Engineer: The target is a MarR family transcriptional regulator from Akkermansia.

Target sequence: MADPFTISFLMKMITDRVDMMLTRGLTLERVTASQGRVLAYLMSRDGENVSQRDIERHLGVSHTTAKGIVQRLEQKGWVTTAFDSEDGRLKNVYLTDMSRGVHESICQQIGVIENTLLDGVPEESRSMLRDLLRRMYDNLK

Starting minibinder: SKIKKAKKKVRKEVKKFLSKLAEKYGLSKEEIDFYASLPLEDLDMIDDDDDDEDALDEAVYDVKDWMIWIELNLKQVNQ

Modelled complex:
Amino acid sequence: MADPFTISFLMKMITDRVDMMLTRGLTLERVTASQGRVLAYLMSRDGENVSQRDIERHLGVSHTTAKGIVQRLEQKGWVTTAFDSEDGRLKNVYLTDMSRGVHESICQQIGVIENTLLDGVPEESRSMLRDLLRRMYDNLK
Amino acid sequence: SKIKKAKKKVRKEVKKFLSKLAEKYGLSKEEIDFYASLPLEDLDMIDDDDDDEDALDEAVYDVKDWMIWIELNLKQVNQ
């Protein structure tokens, strides 16, 4: 029997599982998968100014969606916002001290996700898999 | 609860949607159960007693997104 799923549908199923695992690791923090991805991005860029527009581009979401995520994170105390002193059109997003406790949990959960995803994938196949996924990403730019 | 009622309403929508697709594409019970599990697992991540409106809104969005993806997949693989 032919595979009942397109590759794009397989990727959708995998991405959803990754999001669920991230959310599960952040349940006690009361953070959604989207909110967790924004926090992870901000943590990866720690020490840099990150604007709401940077978040839009990184997550591939609309201005309205990014604004909503940032507002919820600010309401929950995970981030603060302020307009950039040198370019007043940029709304910068900053991690709060409260975010520090979540950083280690996010990093650990990303490790768990990666290990689970690759379970049963032979080591010799992993570099090819990475190259194929990168090629597919580049095709959609 | 308010969240429990919302989840029940969404489950009915998924069931109705998949019934239509099952008729159109001749899906087995096993296939229907599998496709249903995809959006419903997102809903099941939300505690019935939780008052987190953000989590509910994201789950409802994800369910609608799943219904689109399921229909597109079935169309492509049955061509």
């Amino acid at each position: 029997m032919a595979d009942p799923f397109t590759i794009s549908f397989l990727m959708k199923m995998i991405t959803d599982r990754v999001d669920m695992m991230l959310t599960r690791g952040l349940t006690l923090e009361r953070v959604t998968a989207s909110q967790g991805r924004v926090l992870a991005y901000l943590m990866s860029r720690d020490g840099e100014n990150v604007s709401q527009r940077d978040i839009e581009r990184h997550l591939g979401v609309s201005h309205t969606t990014a604004k909503g995520i940032v507002q919820r994170l600010e309401q929950k105390g995970w981030v603060t916002t302020a307009f950039d002193s040198e370019d007043g059109r940029l709304k910068n997003v900053y991690l709060t001290d409260m975010s520090r406790g979540v950083h280690e949990s996010i990093c650990q959960q990303i490790g768990v996700i990666e290990n689970t995803l690759l379970d049963g994938v032979p080591e010799e196949s992993r570099s090819m898999l990475r190259d194929l996924l990168r090629r597919m990403y580049d095709n959609l730019k | 609860s308010k969240i429990k009622k919302a989840k029940k309403k969404v489950r009915k929508e998924v069931k109705k949607f998949l019934s239509k697709l099952a008729e159109k594409y001749g899906l087995s019970k096993e296939e229907i159960d599998f496709y249903a599990s995809l959006p419903l697992e997102d809903l099941d991540m939300i505690d019935d007693d939780d008052d987190d409106e953000d989590a509910l809104d994201e789950a409802v969005y994800d369910v609608k997104d799943w219904m689109i993806w399921i229909e597109l997949n079935l169309k492509q693989v049955n061509q």

All structures and binding outcomes here are computed predictions, not experimental measurements.

What does the first round, D42H+N73Q, do?

Analyst: Predicted affinity is higher, and this design becomes the reference. In the binder's second helix, Asp42 sits near the like charge of target Asp16; His42 instead hydrogen-bonds to it and rests against target Met20. In the third helix, Gln73 keeps the contacts of Asn73 and adds a hydrogen bond to target Thr6. Relief of repulsion plausibly helps, but either substitution could contribute.

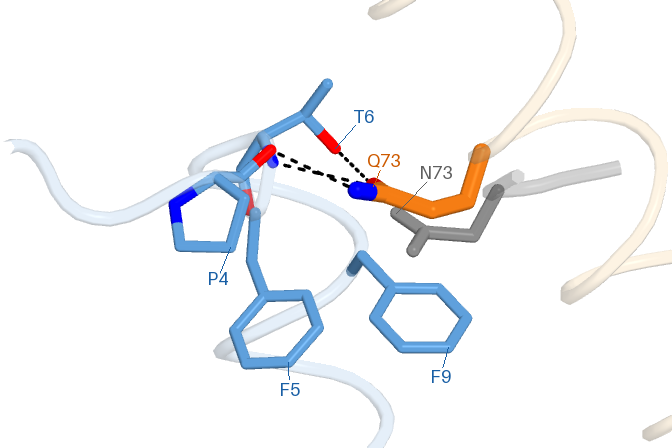
N73Q beside target Pro4, Phe5, Thr6 and Phe9, with the old side chain gray, the new one orange and target residues blue. Here and below, any dashes link polar atoms that lie close in one sampled model; the text counts only contacts that most of the models share.

Engineer: What about L38Y+D50W, in the second helix and the following loop?

Analyst: Predicted affinity is about the same, so neither is kept. Binder position 38 trades target Phe9 and Met13 for Asp16 and Met20, and Trp50 reaches target Thr27. Polar contacts appear elsewhere, but binder His42 loses its hydrogen bond, so gains and losses may cancel.

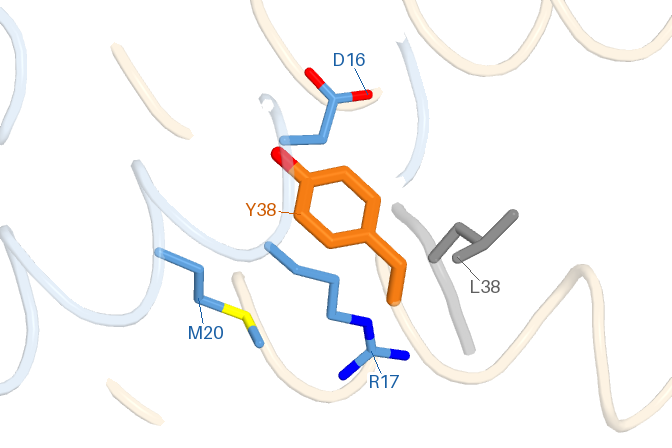
L38Y near target Asp16, Arg17 and Met20, with the old binder laid onto the new pose.

Engineer: How does E41G+D62S+Q73H fare?

Analyst: The modelled interface improves, making this the reference. Gly41 gives up a salt bridge to target Arg17, and position 62 has no steady contact either way. His73 loses the glutamine's hydrogen bonds but stays against target Phe5 and Phe9. Elsewhere, binder Asp51 pairs with target Arg30, and binder Asp54 hydrogen-bonds to target Gln35. Those gains may outweigh the losses, though no single substitution can be credited.

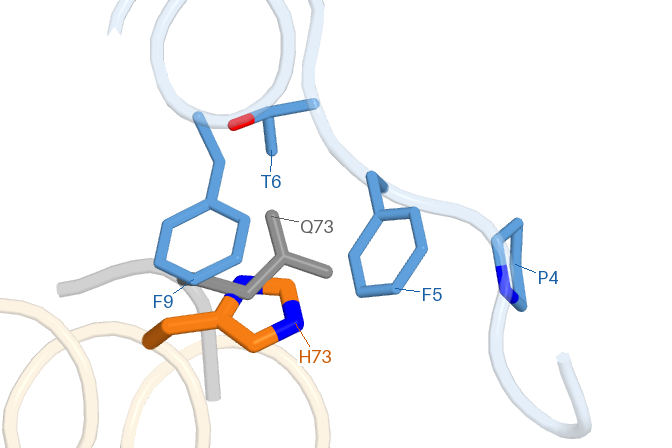
Q73H beside target Pro4, Phe5, Thr6 and Phe9.

Engineer: And M45S+E58F, in the second and third helices?

Analyst: It is predicted to bind far worse and is dropped. Binder Met45 lies against target Met20, Thr23 and Arg24, while the short serine only grazes Arg24. Binder Glu58 hydrogen-bonds to target Thr32 and Ser34, which a phenyl ring cannot do. The links to target Arg30 and Gln35 also disappear.

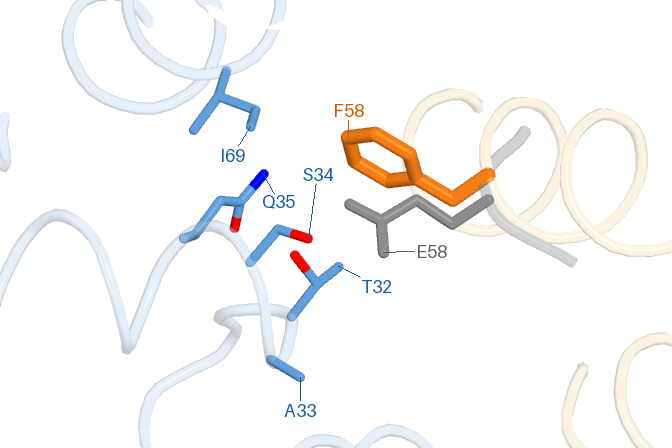
E58F with target Thr32, Ala33, Ser34, Gln35 and Ile69.

Engineer: What comes of F34A+D54P, in the same two helices?

Analyst: Predicted affinity is much lower, so the reference stands. Binder Phe34 nestles against target Phe5 and Met13, whereas alanine hardly reaches Phe5. Proline forfeits the salt bridges from Asp54 to target Arg72 and Lys76, along with the bond to Gln35. Lost nonpolar contact and lost charge pairing could both matter.

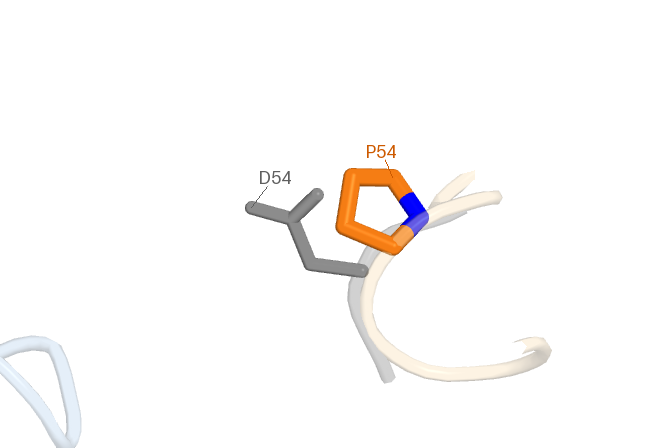
D54P, with the old binder laid onto the new pose and no target residue close enough to draw.

Engineer: What happens with F34T+E58R?

Analyst: The modelled interface deteriorates sharply, and the pair is discarded. Thr34 still meets target Phe5 but not Met13. Arg58 finds no steady partner, and the links to target Arg30 and Gln35 go again. A positive charge may be unwelcome near these target arginines, although its effect is not isolated.

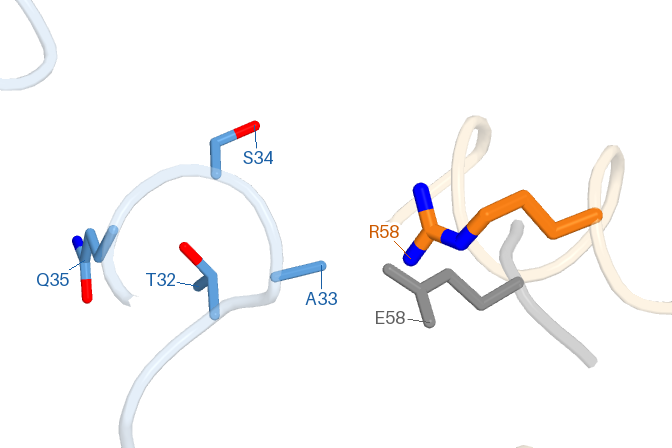
E58R with target Thr32, Ala33, Ser34 and Gln35.

Engineer: And E31K+E58H?

Analyst: This pair is expected to reduce affinity and is not kept. Position 31, in the binder's second helix, has no steady target contact before or after. His58 only brushes target Thr23 and Ser34, so the loss of the glutamate's hydrogen bonds is the likelier cause. A carboxylate is well suited to accepting bonds from serine and threonine hydroxyls.

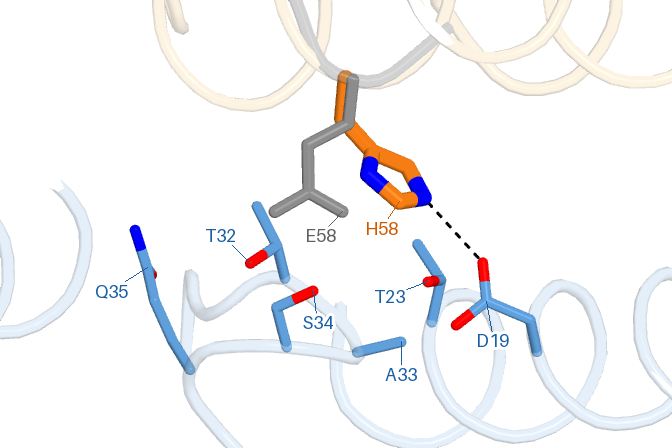
E58H with target residues including Thr23, Thr32 and Ser34.

Engineer: How does G41I+D54L+I70V+H73I compare?

Analyst: Predicted affinity is far lower, and the reference stays. The variant cannot be placed reliably on the target, so its contacts are unknown. It removes the charge with which Asp54 holds target Arg72 and Lys76, and the His73 ring that lies against target Phe5 and Phe9. Either loss might contribute.

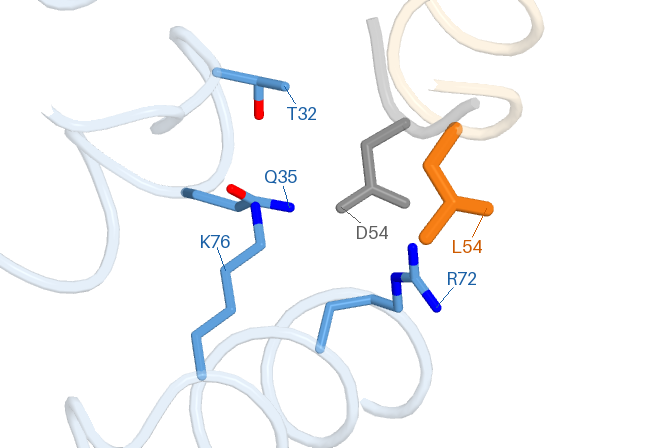
D54L near target Thr32, Gln35, Arg72 and Lys76, with the variant laid onto the earlier design's pose.

Engineer: What about D54E+E58D+D65I+H73F, all in the third helix?

Analyst: This is also predicted to bind far worse and is set aside. With no trustworthy pose, only the old contacts offer clues. Binder positions 54 and 58 keep their charge but change reach, which could misalign their polar bonds, and Ile65 cannot replace the salt bridge from Asp65 to target Lys12.

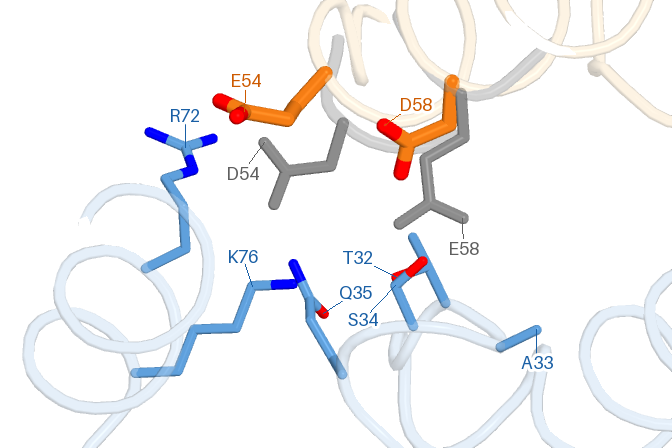
D54E+E58D near target Thr32, Ser34, Gln35, Arg72 and Lys76, with the variant laid onto the earlier design's pose.

Engineer: What does F34I+W66K give?

Analyst: Much lower predicted affinity, so neither carries forward. Trp66, in the binder's third helix, spreads across target Phe9, Lys12, Met13 and Asp16. Lysine forms a salt bridge with Asp16, but abandons Phe9 and Met13 and brings a like charge near Lys12. Ile34 loses target Met13 too. The new ion pair apparently cannot make up for uncovering this nonpolar patch.

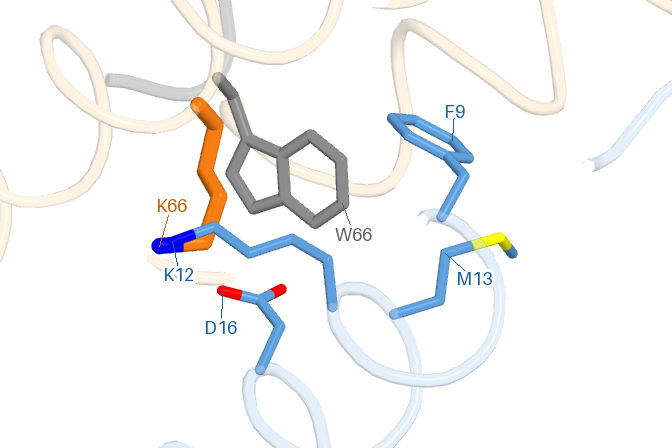
W66K with target Phe9, Lys12, Met13 and Asp16.

Engineer: And D65E+H73G?

Analyst: The modelled interface deteriorates, leaving the reference in place. Glu65 preserves the salt bridge to target Lys12, while Gly73 has no side chain to set against target Phe5 and Phe9. That points to the glycine, which also tends to destabilize helices, though the round does not separate the two.

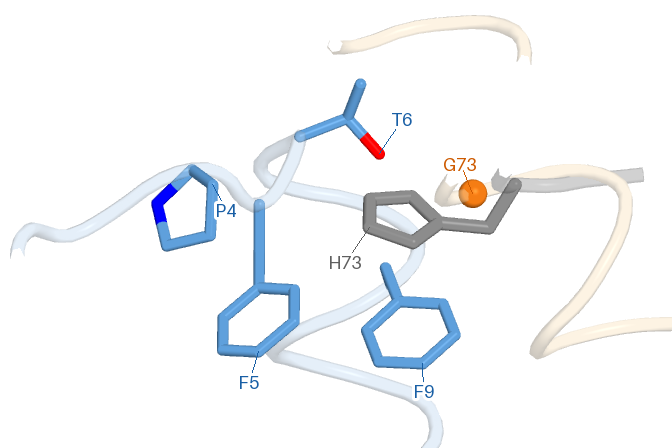
H73G with target Pro4, Phe5, Thr6 and Phe9.

Engineer: What is the effect of K2E+I3V+V63M, in the first and third helices?

Analyst: Predicted binding is essentially unchanged, and they are not adopted. None of these binder positions steadily touches the target in either design, and only modest shifts appear around binder Leu38 and His42.

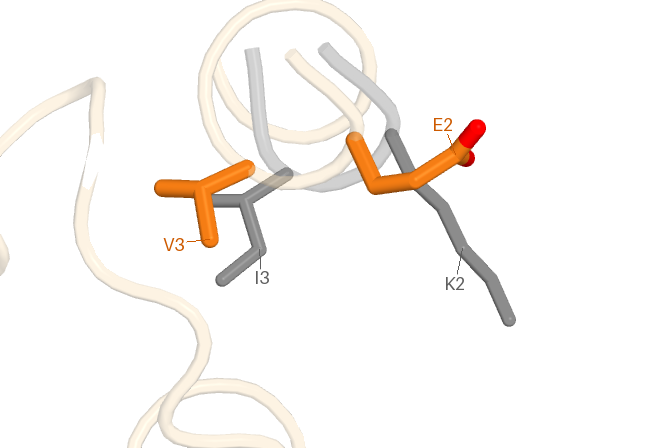
K2E+I3V, with no target residue close enough to draw.

Engineer: How about W66F+H73Y?

Analyst: Predicted affinity holds level, so the reference is retained. Phe66 covers the same target residues as tryptophan, without the hydrogen bond to target Asp16. Tyr73 keeps target Phe5 and Phe9 and also touches Thr6. Set beside the lysine variant, this suggests that aromatic coverage at binder position 66 matters more than that bond, although Tyr73 could be compensating.

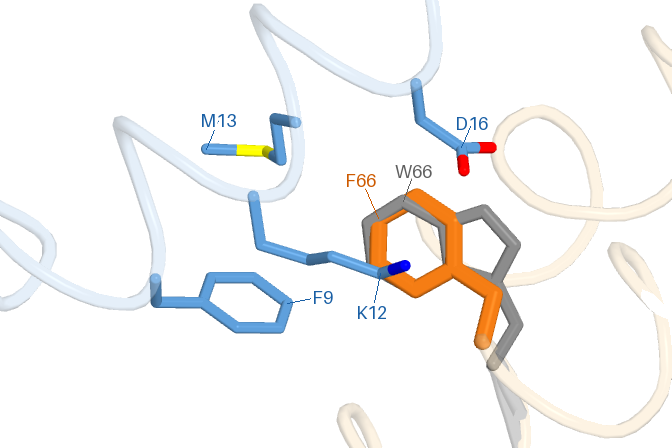
W66F with target Phe9, Lys12, Met13 and Asp16.

Engineer: What follows from E13I+D50S+V60I+K75I?

Analyst: The set is expected to enhance affinity and becomes the reference. In the binder's loop, Ser50 gives up the salt bridge that Asp50 makes with target Arg30, and the new isoleucines, in the first and third helices, make no steady target contact. The contacts do not explain the gain; an effect on the binder's own fold is one possibility.

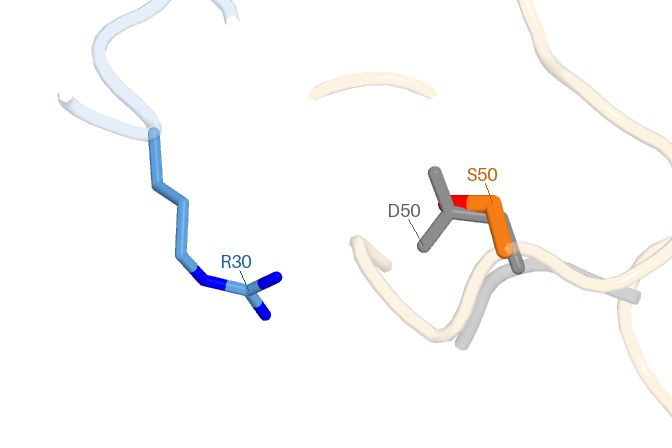
D50S with target Arg30.

Engineer: And D52N+D54N?

Analyst: Predicted affinity is far lower, so both aspartates stay. Binder loop position 52 only skims target Arg30 in either form. Asn54 still leans on target Arg72, but loses the salt bridges to Arg72 and Lys76 and the hydrogen bond to Gln35. Since asparagine is nearly the same size as aspartate, negative charge appears important here, most likely at position 54.

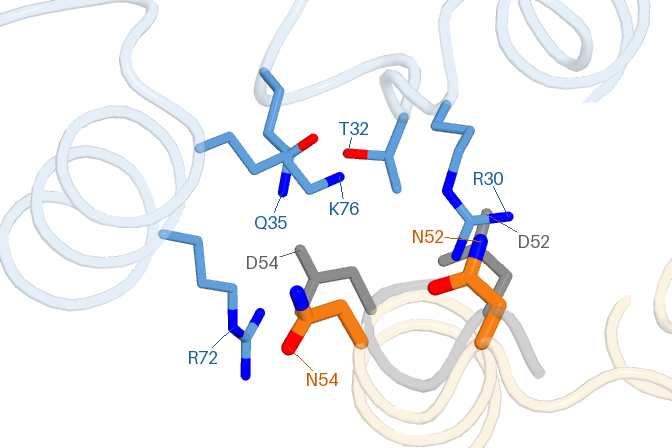
D52N+D54N with target Arg30, Thr32, Gln35, Arg72 and Lys76.

Engineer: What does D51A+D54Y+H73F do?

Analyst: The modelled interface deteriorates greatly, and the variant is dropped. Ala51 cannot pair with target Arg30, and Tyr54 lies against target Thr65 and Gly68 instead of the aspartate's partners. Phe73 retains target Phe5 and Phe9, so the missing acids are the more probable explanation.

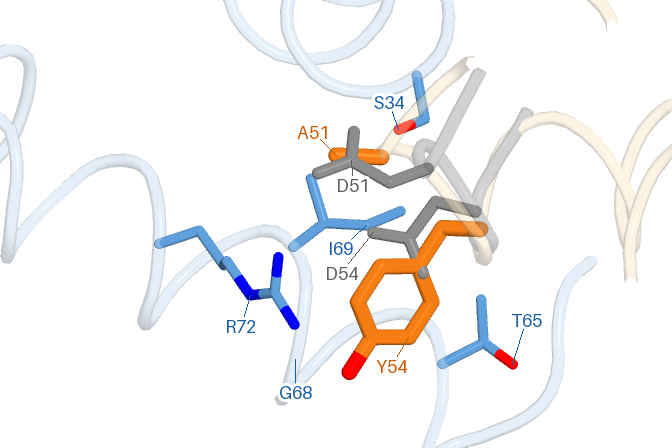
D51A+D54Y near target Ser34, Thr65, Gly68, Ile69 and Arg72, with the old binder laid onto the new pose.

Engineer: How does L38Y+G41I+E58Y+V77L fare?

Analyst: It is predicted to bind much worse and is not kept. No dependable pose emerges. In the reference, binder Leu38, Gly41 and Val77 make only glancing contacts, while Glu58 hydrogen-bonds to target Thr32 and Ser34, including the serine's backbone. Losing Glu58 fits the earlier declines, but the other substitutions may share the blame.

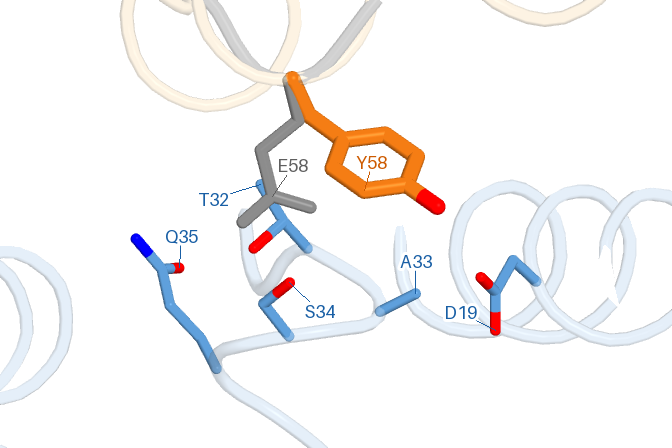
E58Y near target Asp19, Thr32, Ala33, Ser34 and Gln35, with the variant laid onto the earlier design's pose.

Engineer: Which design is best overall?

Analyst: The reference from round 14, which carries E13I+E41G+D42H+D50S+V60I+D62S+N73H+K75I relative to the start. It is predicted to bind far better than the starting design, with a confidently modelled interface.

Final sequence: SKIKKAKKKVRKIVKKFLSKLAEKYGLSKEEIDFYASLPLGHLDMIDDDSDDEDALDEAIYSVKDWMIWIELHLIQVNQ

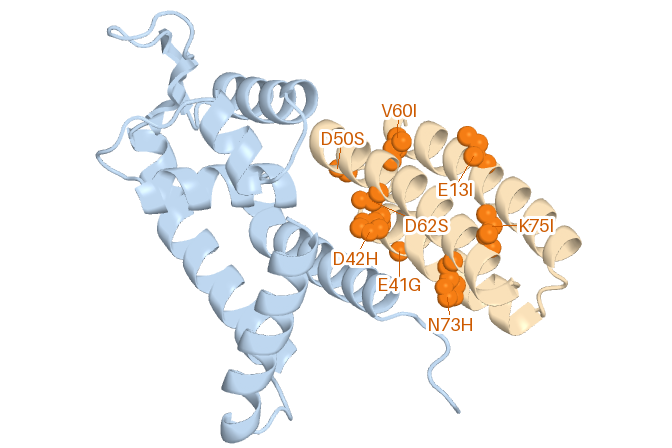
The whole final complex, with the target pale blue, the binder pale orange and side chains that differ from the start as orange spheres.

Engineer: What does this target want from a binder?

Analyst: The predictions favor well-placed acids at one end of the interface. Binder Asp54 engages target Gln35, Arg72 and Lys76, binder Glu58 bonds to target Thr32 and Ser34, and binder Asp51 pairs with target Arg30. Every variant replacing Asp54 or Glu58 has lower predicted affinity, though each carries other substitutions too.

At the other end, they favor rings over the target's nonpolar patch of Phe5, Phe9 and Met13. The binder supplies Phe34, Trp66, His73 and the never-varied Trp69, and phenylalanine at 66 with tyrosine at 73 is tolerated. Between the ends, binder Asp65 offers an acid to target Lys12, His42 a hydrogen bond to target Asp16, and Met45 a flexible nonpolar chain to target Met20 and Thr23.

The predictions argue against neutralizing those acids or swapping them for bulky or basic residues, and against giving up the rings at binder positions 34, 66 and 73. They also suggest avoiding like charges beside target Lys12 and Asp16.